Substitutions in a nanobody against a SiaC family protein

The surface this nanobody covered was mostly β-strand, with a few loop residues at its margins, and it mixed exposed hydrophobic and aromatic side chains with charged ones. The target was a SiaC family regulatory phosphoprotein domain-containing protein from Eubacteriales, possibly just one domain of it. Every structure and binding outcome here came from prediction, not measurement.

Target sequence: MFDICIEKTKSSPQVSYDNELNVLNIEGESYPENAFKFYEPLFGWMDEYFKAEGRRLQVDIGLVYLNTSSIKCIMDMIYRLEQESCKGHNIAVNWYYDKRNRNIKECGIELQEDLESEMAFNIIEVQAQE

Starting nanobody: QVQLVESGGGLVQAGGSLRLSCAASGIPFKFYIMAWYRQDPGKQRALVARITMNGSTNYDDSVKGRFTISRDNAKNTVHLQMNSLKPEDTAVYYCNADLLVFSLNYWGQGTQVTVSS

A model of the two together, with the target as the first chain:
């Protein structure tokens, strides 16, 4: 159906869709041996998800580390979301970063600056307790 | 720092009403799922009502039709309107803020609601 659930590992994030909220969550660290192979199921899920018209999707990204190949996969994901947004789907991307993680903040800002559309892309600071 | 401060609890006669309020600070409030939980002595906290970022709501069956959760993102507050109160509603009520990303979860100190017969 429209369900995706990839369990978090030390080197790869959790990827899950919440059908009640229409939220795709990507959380953790991303430095898998083959980033293209890791993210391929997500791209397949997105293709299926947007086959119906007028879909709604919130993409919550809580990555605390990305290697270069993962950044490229995330850039491709965002490009694909932009294409779907231009087709009329209601899409927002939320990029979360810990206050102390300047590298992730700057990565999110660069991705936001590279947008070629009016798709919502929010940079959101969080602060972990202790 | 993050704070959730409940108010509006107290003693009320059965059939009466109370309105609980929770003021949040130190979080980007509109992105959090807000909820009210309650705890009877000797039991675990139980969900009463939940409201998402988009305003969608879920209620425990025992309060459906009597309680209403609402949020005001401009004031960073969430409310629980409790009508037709029963003695079984007596509990400590806790405000909860939950962000699925990072599994960030915050609790208030709780406010006592006591419903007398």
């Amino acid at each position: 159906m429209f369900d995706i659930c990839i369990e978090k590992t030390k080197s790869s994030p959790q990827v899950s869709y919440d059908n009640e909220l229409n939220v795709l969550n990507i959380e953790g660290e991303s430095y898998p041996e083959n980033a293209f192979k890791f993210y391929e199921p997500l791209f397949g899920w997105m293709d299926e998800y947007f086959k119906a018209e007028g879909r709604r999707l919130q993409v919550d990204i809580g990555l605390v580390y990305l290697n270069t190949s993962s950044i490229k996969c995330i850039m491709d994901m965002i490009y694909r979301l932009e294409q779907e947004s231009c087709k009329g789907h209601n899409i927002a991307v939320n990029w979360y970063y810990d206050k102390r993680n300047r590298n992730i903040k700057e990565c999110g800002i660069e991705l936001q600056e590279d947008l070629e559309s009016e798709m919502a892309f929010n940079i959101i600071e969080v602060q972990a307790q202790e | 720092q993050v704070q959730l401060v409940e108010s509006g609890g107290g003693l009320v006669q059965a059939g009466g009403s109370l309105r609980l309020s929770c003021a949040a600070s130190g979080i980007p409030f509109k992105f959090y799922i807000m909820a009210w939980y309650r705890q009877d002595p000797g039991k675990q906290r139980a969900l009463v009502a939940r409201i998402t970022m988009n305003g969608s709501t879920n209620y425990d069956d025992s309060v459906k039709g009597r309680f209403t959760i609402s949020r005001d993102n401009a004031k960073n507050t969430v409310h629980l309107q409790m009508n037709s109160l029963k003695p079984e509603d007596t509990a400590v009520y806790y405000c909860n803020a939950d962000l699925l990303v990072f599994s960030l979860n915050y609790w208030g100190q709780g406010t006592q609601v006591t419903v007398s017969s």

Residues are numbered sequentially along each chain, not by an antibody scheme. In the starting model, CDR1 lay against target N94 and I124, CDR2 met target E20, L21 and R56, and CDR3 spread around target Y96 and V126. Each trial was made on the working design, meaning the best one up to that point, and compared with it.

1. F102Y added a hydroxyl to a CDR3 phenylalanine that rested against target G62, V64, Y96 and V126 and made a backbone hydrogen bond to target E27. The predicted binding call was a loss, and F102 stayed. The variant could not be placed reliably, so no contacts explained why so small a change hurt in this sequence.

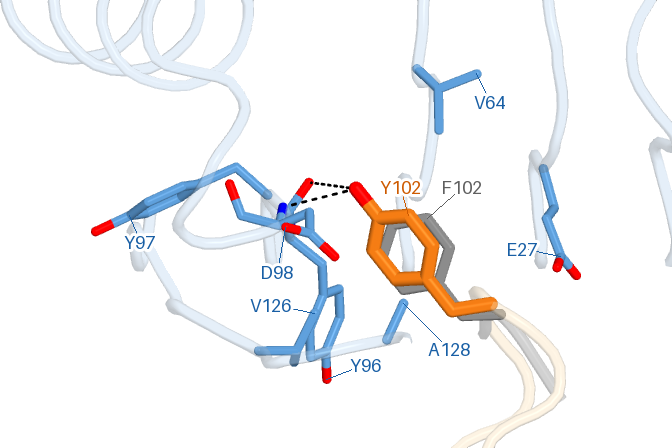
F102Y near target V64, Y96 and V126, with the old side chain in gray, the new one in orange and target residues in blue. Each close-up shows one of several predicted models, with close polar atoms joined by dashes; the description keeps to bonds found in a majority of the models.

2. F31L was examined in CDR1, where the phenylalanine lay against target N94 and I124. Predicted binding was greatly diminished, and the substitution was dropped. No dependable model of the complex emerged. Leucine kept the position hydrophobic, so its branched shape may have been the difficulty against these strands.

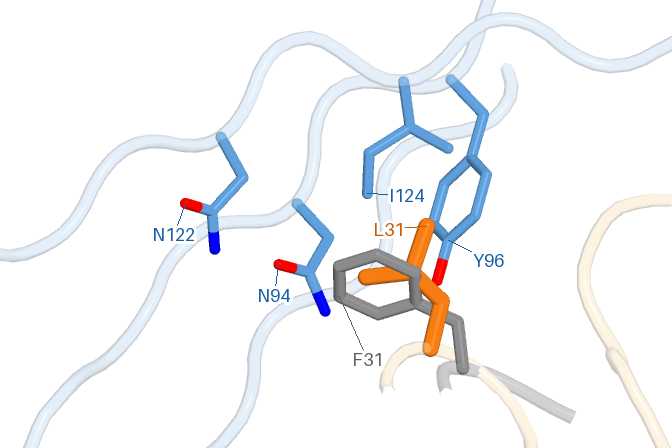
F31L beside target N94, Y96, N122 and I124.

3. F31I/L104V replaced the same phenylalanine and shortened a CDR3 leucine that touched target V126. With this pair, the nanobody was expected to bind far less tightly, and neither was kept. Its placement on the target was uncertain. A branched residue at binder position 31 may again have fitted badly, but the two effects could not be separated.

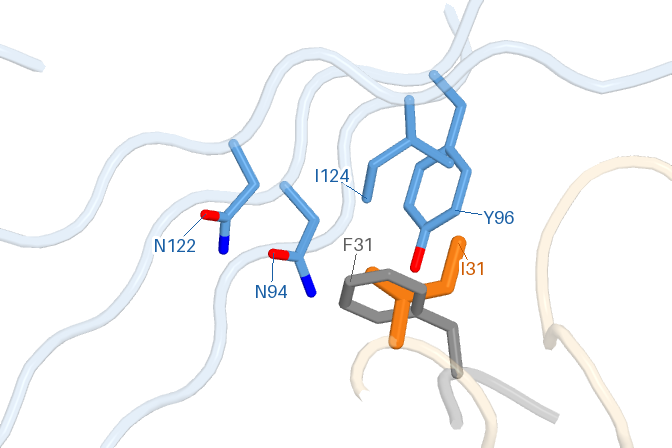
F31I with target N94, Y96, N122 and I124.

4. F102H put an imidazole where the phenyl ring had met target G62, V64, Y96 and V126. The computed call was a large loss of binding, leaving the working design unchanged. There was no trustworthy complex to inspect, though a smaller, more polar ring would plausibly cover this largely hydrophobic patch less well.

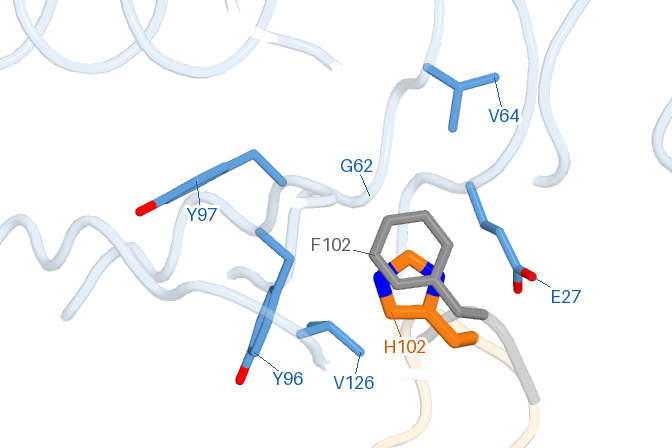
F102H among target G62, V64, Y96 and V126.

5. P28R was examined next, at a CDR1 proline that sat against target I124. Modelled binding fell sharply, and the proline was retained. The variant had no well-defined position on the target. Arginine may have cost the loop proline's backbone restraint while bringing a long, charged chain up to a hydrophobic residue.

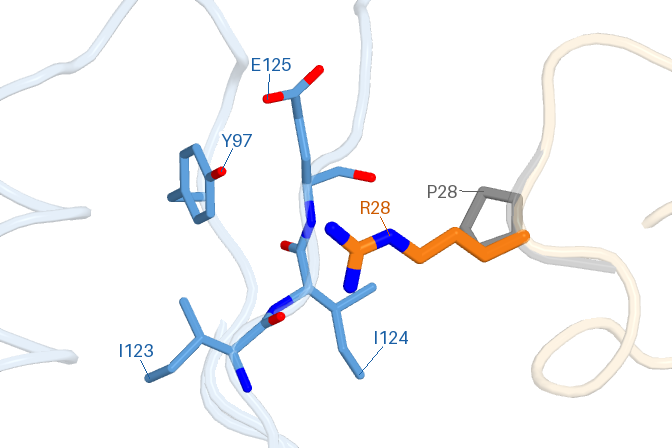
P28R, laid onto the earlier design's pose, near target Y97, I123, I124 and E125.

6. L99F enlarged a CDR3 leucine that leaned on target Y96. With phenylalanine there, the nanobody was expected to bind much less tightly, so L99 stayed. The prediction gave no reliable contacts. Aromatic rings can stack favorably, but they need room and the proper angle, which this site perhaps did not offer.

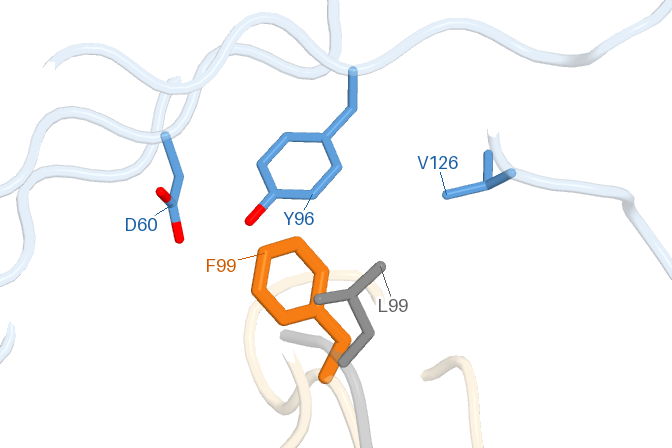
L99F, superimposed on the earlier design's pose, with target D60, Y96 and V126.

7. F31G removed the CDR1 side chain that covered target N94 and I124. The predicted call was essentially no change in binding, and the working design kept F31. The glycine backbone hydrogen-bonded to target Y96, binder I33 and R50 settled against target L21, and R50 gained a salt bridge to target D18. In exchange, binder F102 and Y106 lost their hydrogen bonds to target E27 and Q127, and binder L104 left target V126. These changes apparently balanced. The ring was thus dispensable, which suggested that leucine had suffered from its own shape more than from the ring's absence.

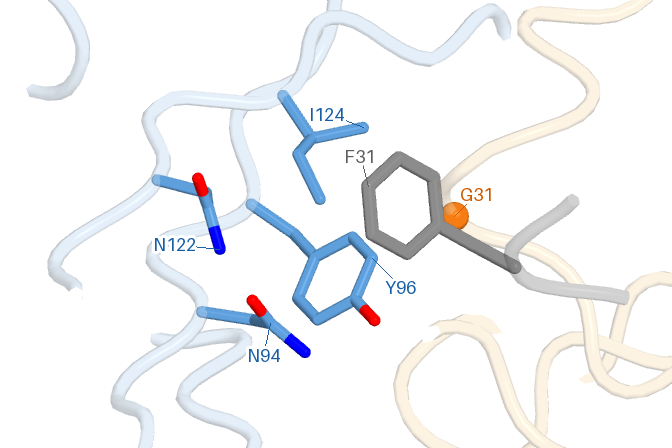
F31G opposite target N94, Y96, N122 and I124.

8. P28L was examined as a hydrophobic replacement for the proline against target I124. Predicted binding was much diminished, and the leucine was discarded. No convincing bound arrangement was found. Since both a charged and a nonpolar residue had fared badly here, proline's compactness or its hold on the CDR1 backbone probably mattered more than hydrophobicity alone.

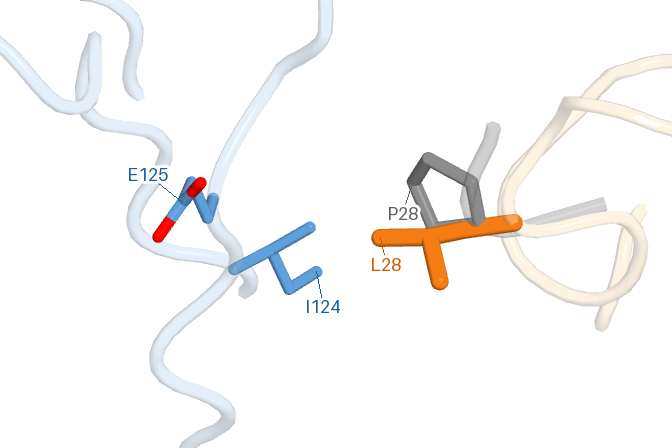
P28L next to target I124 and E125.

9. V101A/F102L trimmed two CDR3 neighbors, the valine on target D60 and Y96 and the phenylalanine on target G62, V64, Y96 and V126. With both, the nanobody was expected to bind far more weakly, and the pair was set aside. The complex was too uncertain to read. Reduced packing around target Y96 was a reasonable guess, though neither substitution could be blamed individually.

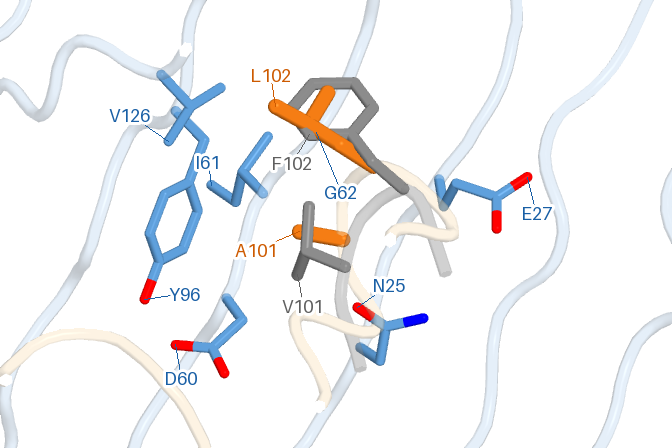
V101A/F102L near target E27, D60, G62, Y96 and V126.

10. L100R changed a CDR3 leucine that only grazed target D18, L21, N25 and E27. The predicted binding call was a gain, and R100 entered the working design. The arginine formed a salt bridge with target D18. Binder F31 gained a backbone hydrogen bond to target Y96 and packing against Y96 and N122, while binder F102 lost its bond to target E27 and its contact with V64, and binder L104 came off target V126. A long, positive side chain probably suited this acidic, polar patch better than a loosely held leucine.

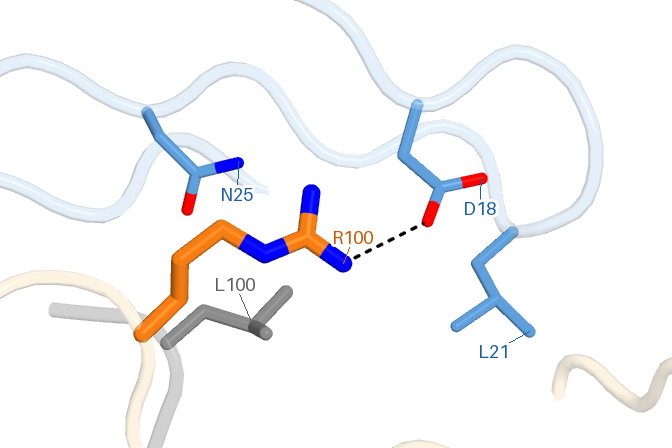
L100R with target D18, L21 and N25.

11. F102Y was examined again, now alongside R100, where the phenylalanine contacted target G62, Y96, Y97, D98, V126 and A128. Predicted binding was enhanced, and Y102 was carried forward. The tyrosine kept most of that packing, reached target V64 and hydrogen-bonded to the backbone of target D98. The same substitution had been a loss in trial 1, so R100 had presumably shifted CDR3 enough for the hydroxyl to find a partner.

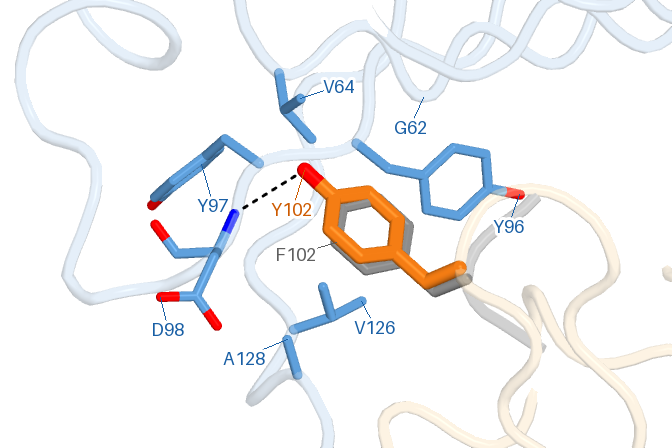
F102Y among target V64, Y96, Y97, D98, V126 and A128.

12. N54D placed a negative charge in CDR2, where the asparagine by then only brushed target R56. With aspartate, the nanobody was expected to bind more tightly, and this became the working design. D54 made a salt bridge with target R56, and binder M53 came to rest on target N94. Turning a marginal contact into a charge pair was the likely benefit.

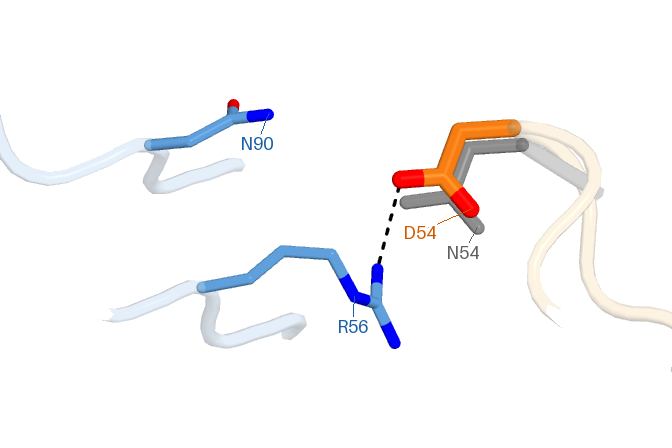
N54D beside target R56 and N90.

13. Y102R replaced the tyrosine that lay on target G62, V64, Y96, Y97, V126 and A128 and bonded to the target D98 backbone. The computed call was a large loss of binding, and Y102 remained. The variant could not be positioned with any certainty. Like histidine earlier, arginine was probably too polar to stand in for a six-membered aromatic ring on this patch.

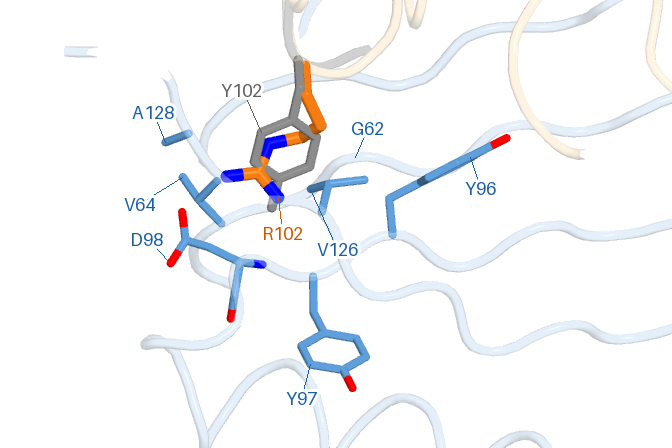
Y102R with target V64, Y96, Y97, D98 and V126.

14. D54M/D98G was examined as a pair, replacing the CDR2 aspartate that bridged to target R56 and the binder's own D98, a CDR3 residue with no lasting target contact. Modelled binding was enhanced, and both joined the working design. M54 lay across target R56, Q58, N90, I91 and A92, and binder S56 now touched target L21 and hydrogen-bonded to its backbone. Binder F31 lost contact with target N94, as did binder V101 with target N25. Broad packing by the flexible methionine may have outweighed the salt bridge, or glycine may have eased the CDR3 conformation; neither was tested alone.

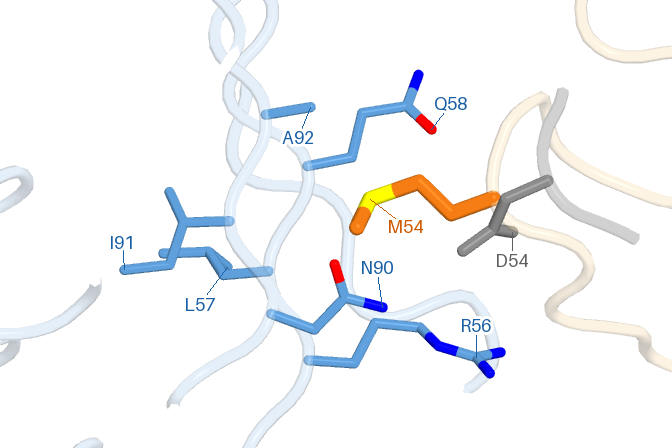
D54M against target R56, Q58, N90, I91 and A92.

15. T57Y put a large ring in place of a CDR2 threonine that just skimmed target E20 and L21. With it, the nanobody was expected to bind about as tightly as before, and T57 was kept. The tyrosine made only the same glancing contacts, probably because this position lay at the rim, where extra bulk buried little.

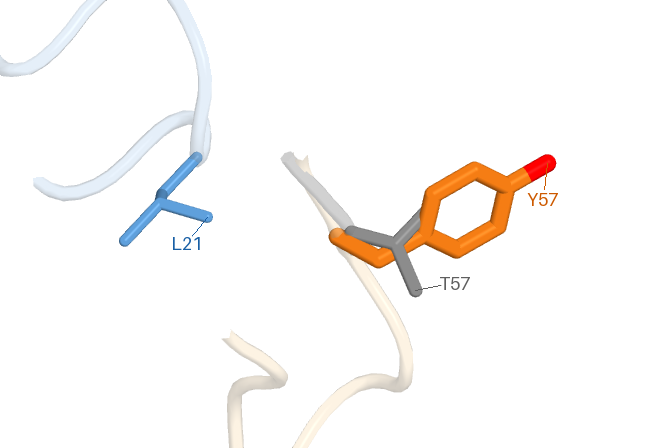
T57Y near target L21.

The best design was the one from trial 14, carrying N54M/D98G/L100R/F102Y relative to the start. It was predicted to bind far better than the starting nanobody, and its interface was modelled with confidence.

Final nanobody: QVQLVESGGGLVQAGGSLRLSCAASGIPFKFYIMAWYRQDPGKQRALVARITMMGSTNYDDSVKGRFTISRDNAKNTVHLQMNSLKPEDTAVYYCNAGLRVYSLNYWGQGTQVTVSS

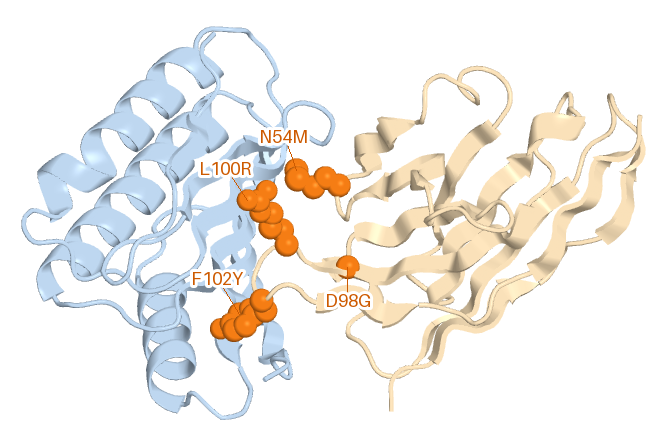
The whole final complex, with the target in pale blue, the nanobody in pale orange and the side chains that differ from the start as orange spheres.

Taken together, the predictions favored a CDR3 fitted closely around target Y96, with leucine at binder position 99, valine at 101 (changed only as part of a pair) and a six-membered aromatic ring at 102. Tyrosine was preferred there only once position 100 held arginine. That arginine suited the target's acidic patch, although its partner shifted: in the final model it paired with target E27 and hydrogen-bonded to Q14 and S16, while binder R50 paired with target D18.

In CDR1, the predictions favored proline at 28 against target I124, and accepted phenylalanine or glycine at 31. In CDR2, which gathered around target L21, they favored a residue at 54 that engaged target R56, either aspartate or, better still when accompanied by glycine at 98, methionine. They argued against leucine or arginine at binder position 28, branched aliphatic residues at 31, phenylalanine at 99, histidine or arginine at 102, and shrinking 101 and 102 together.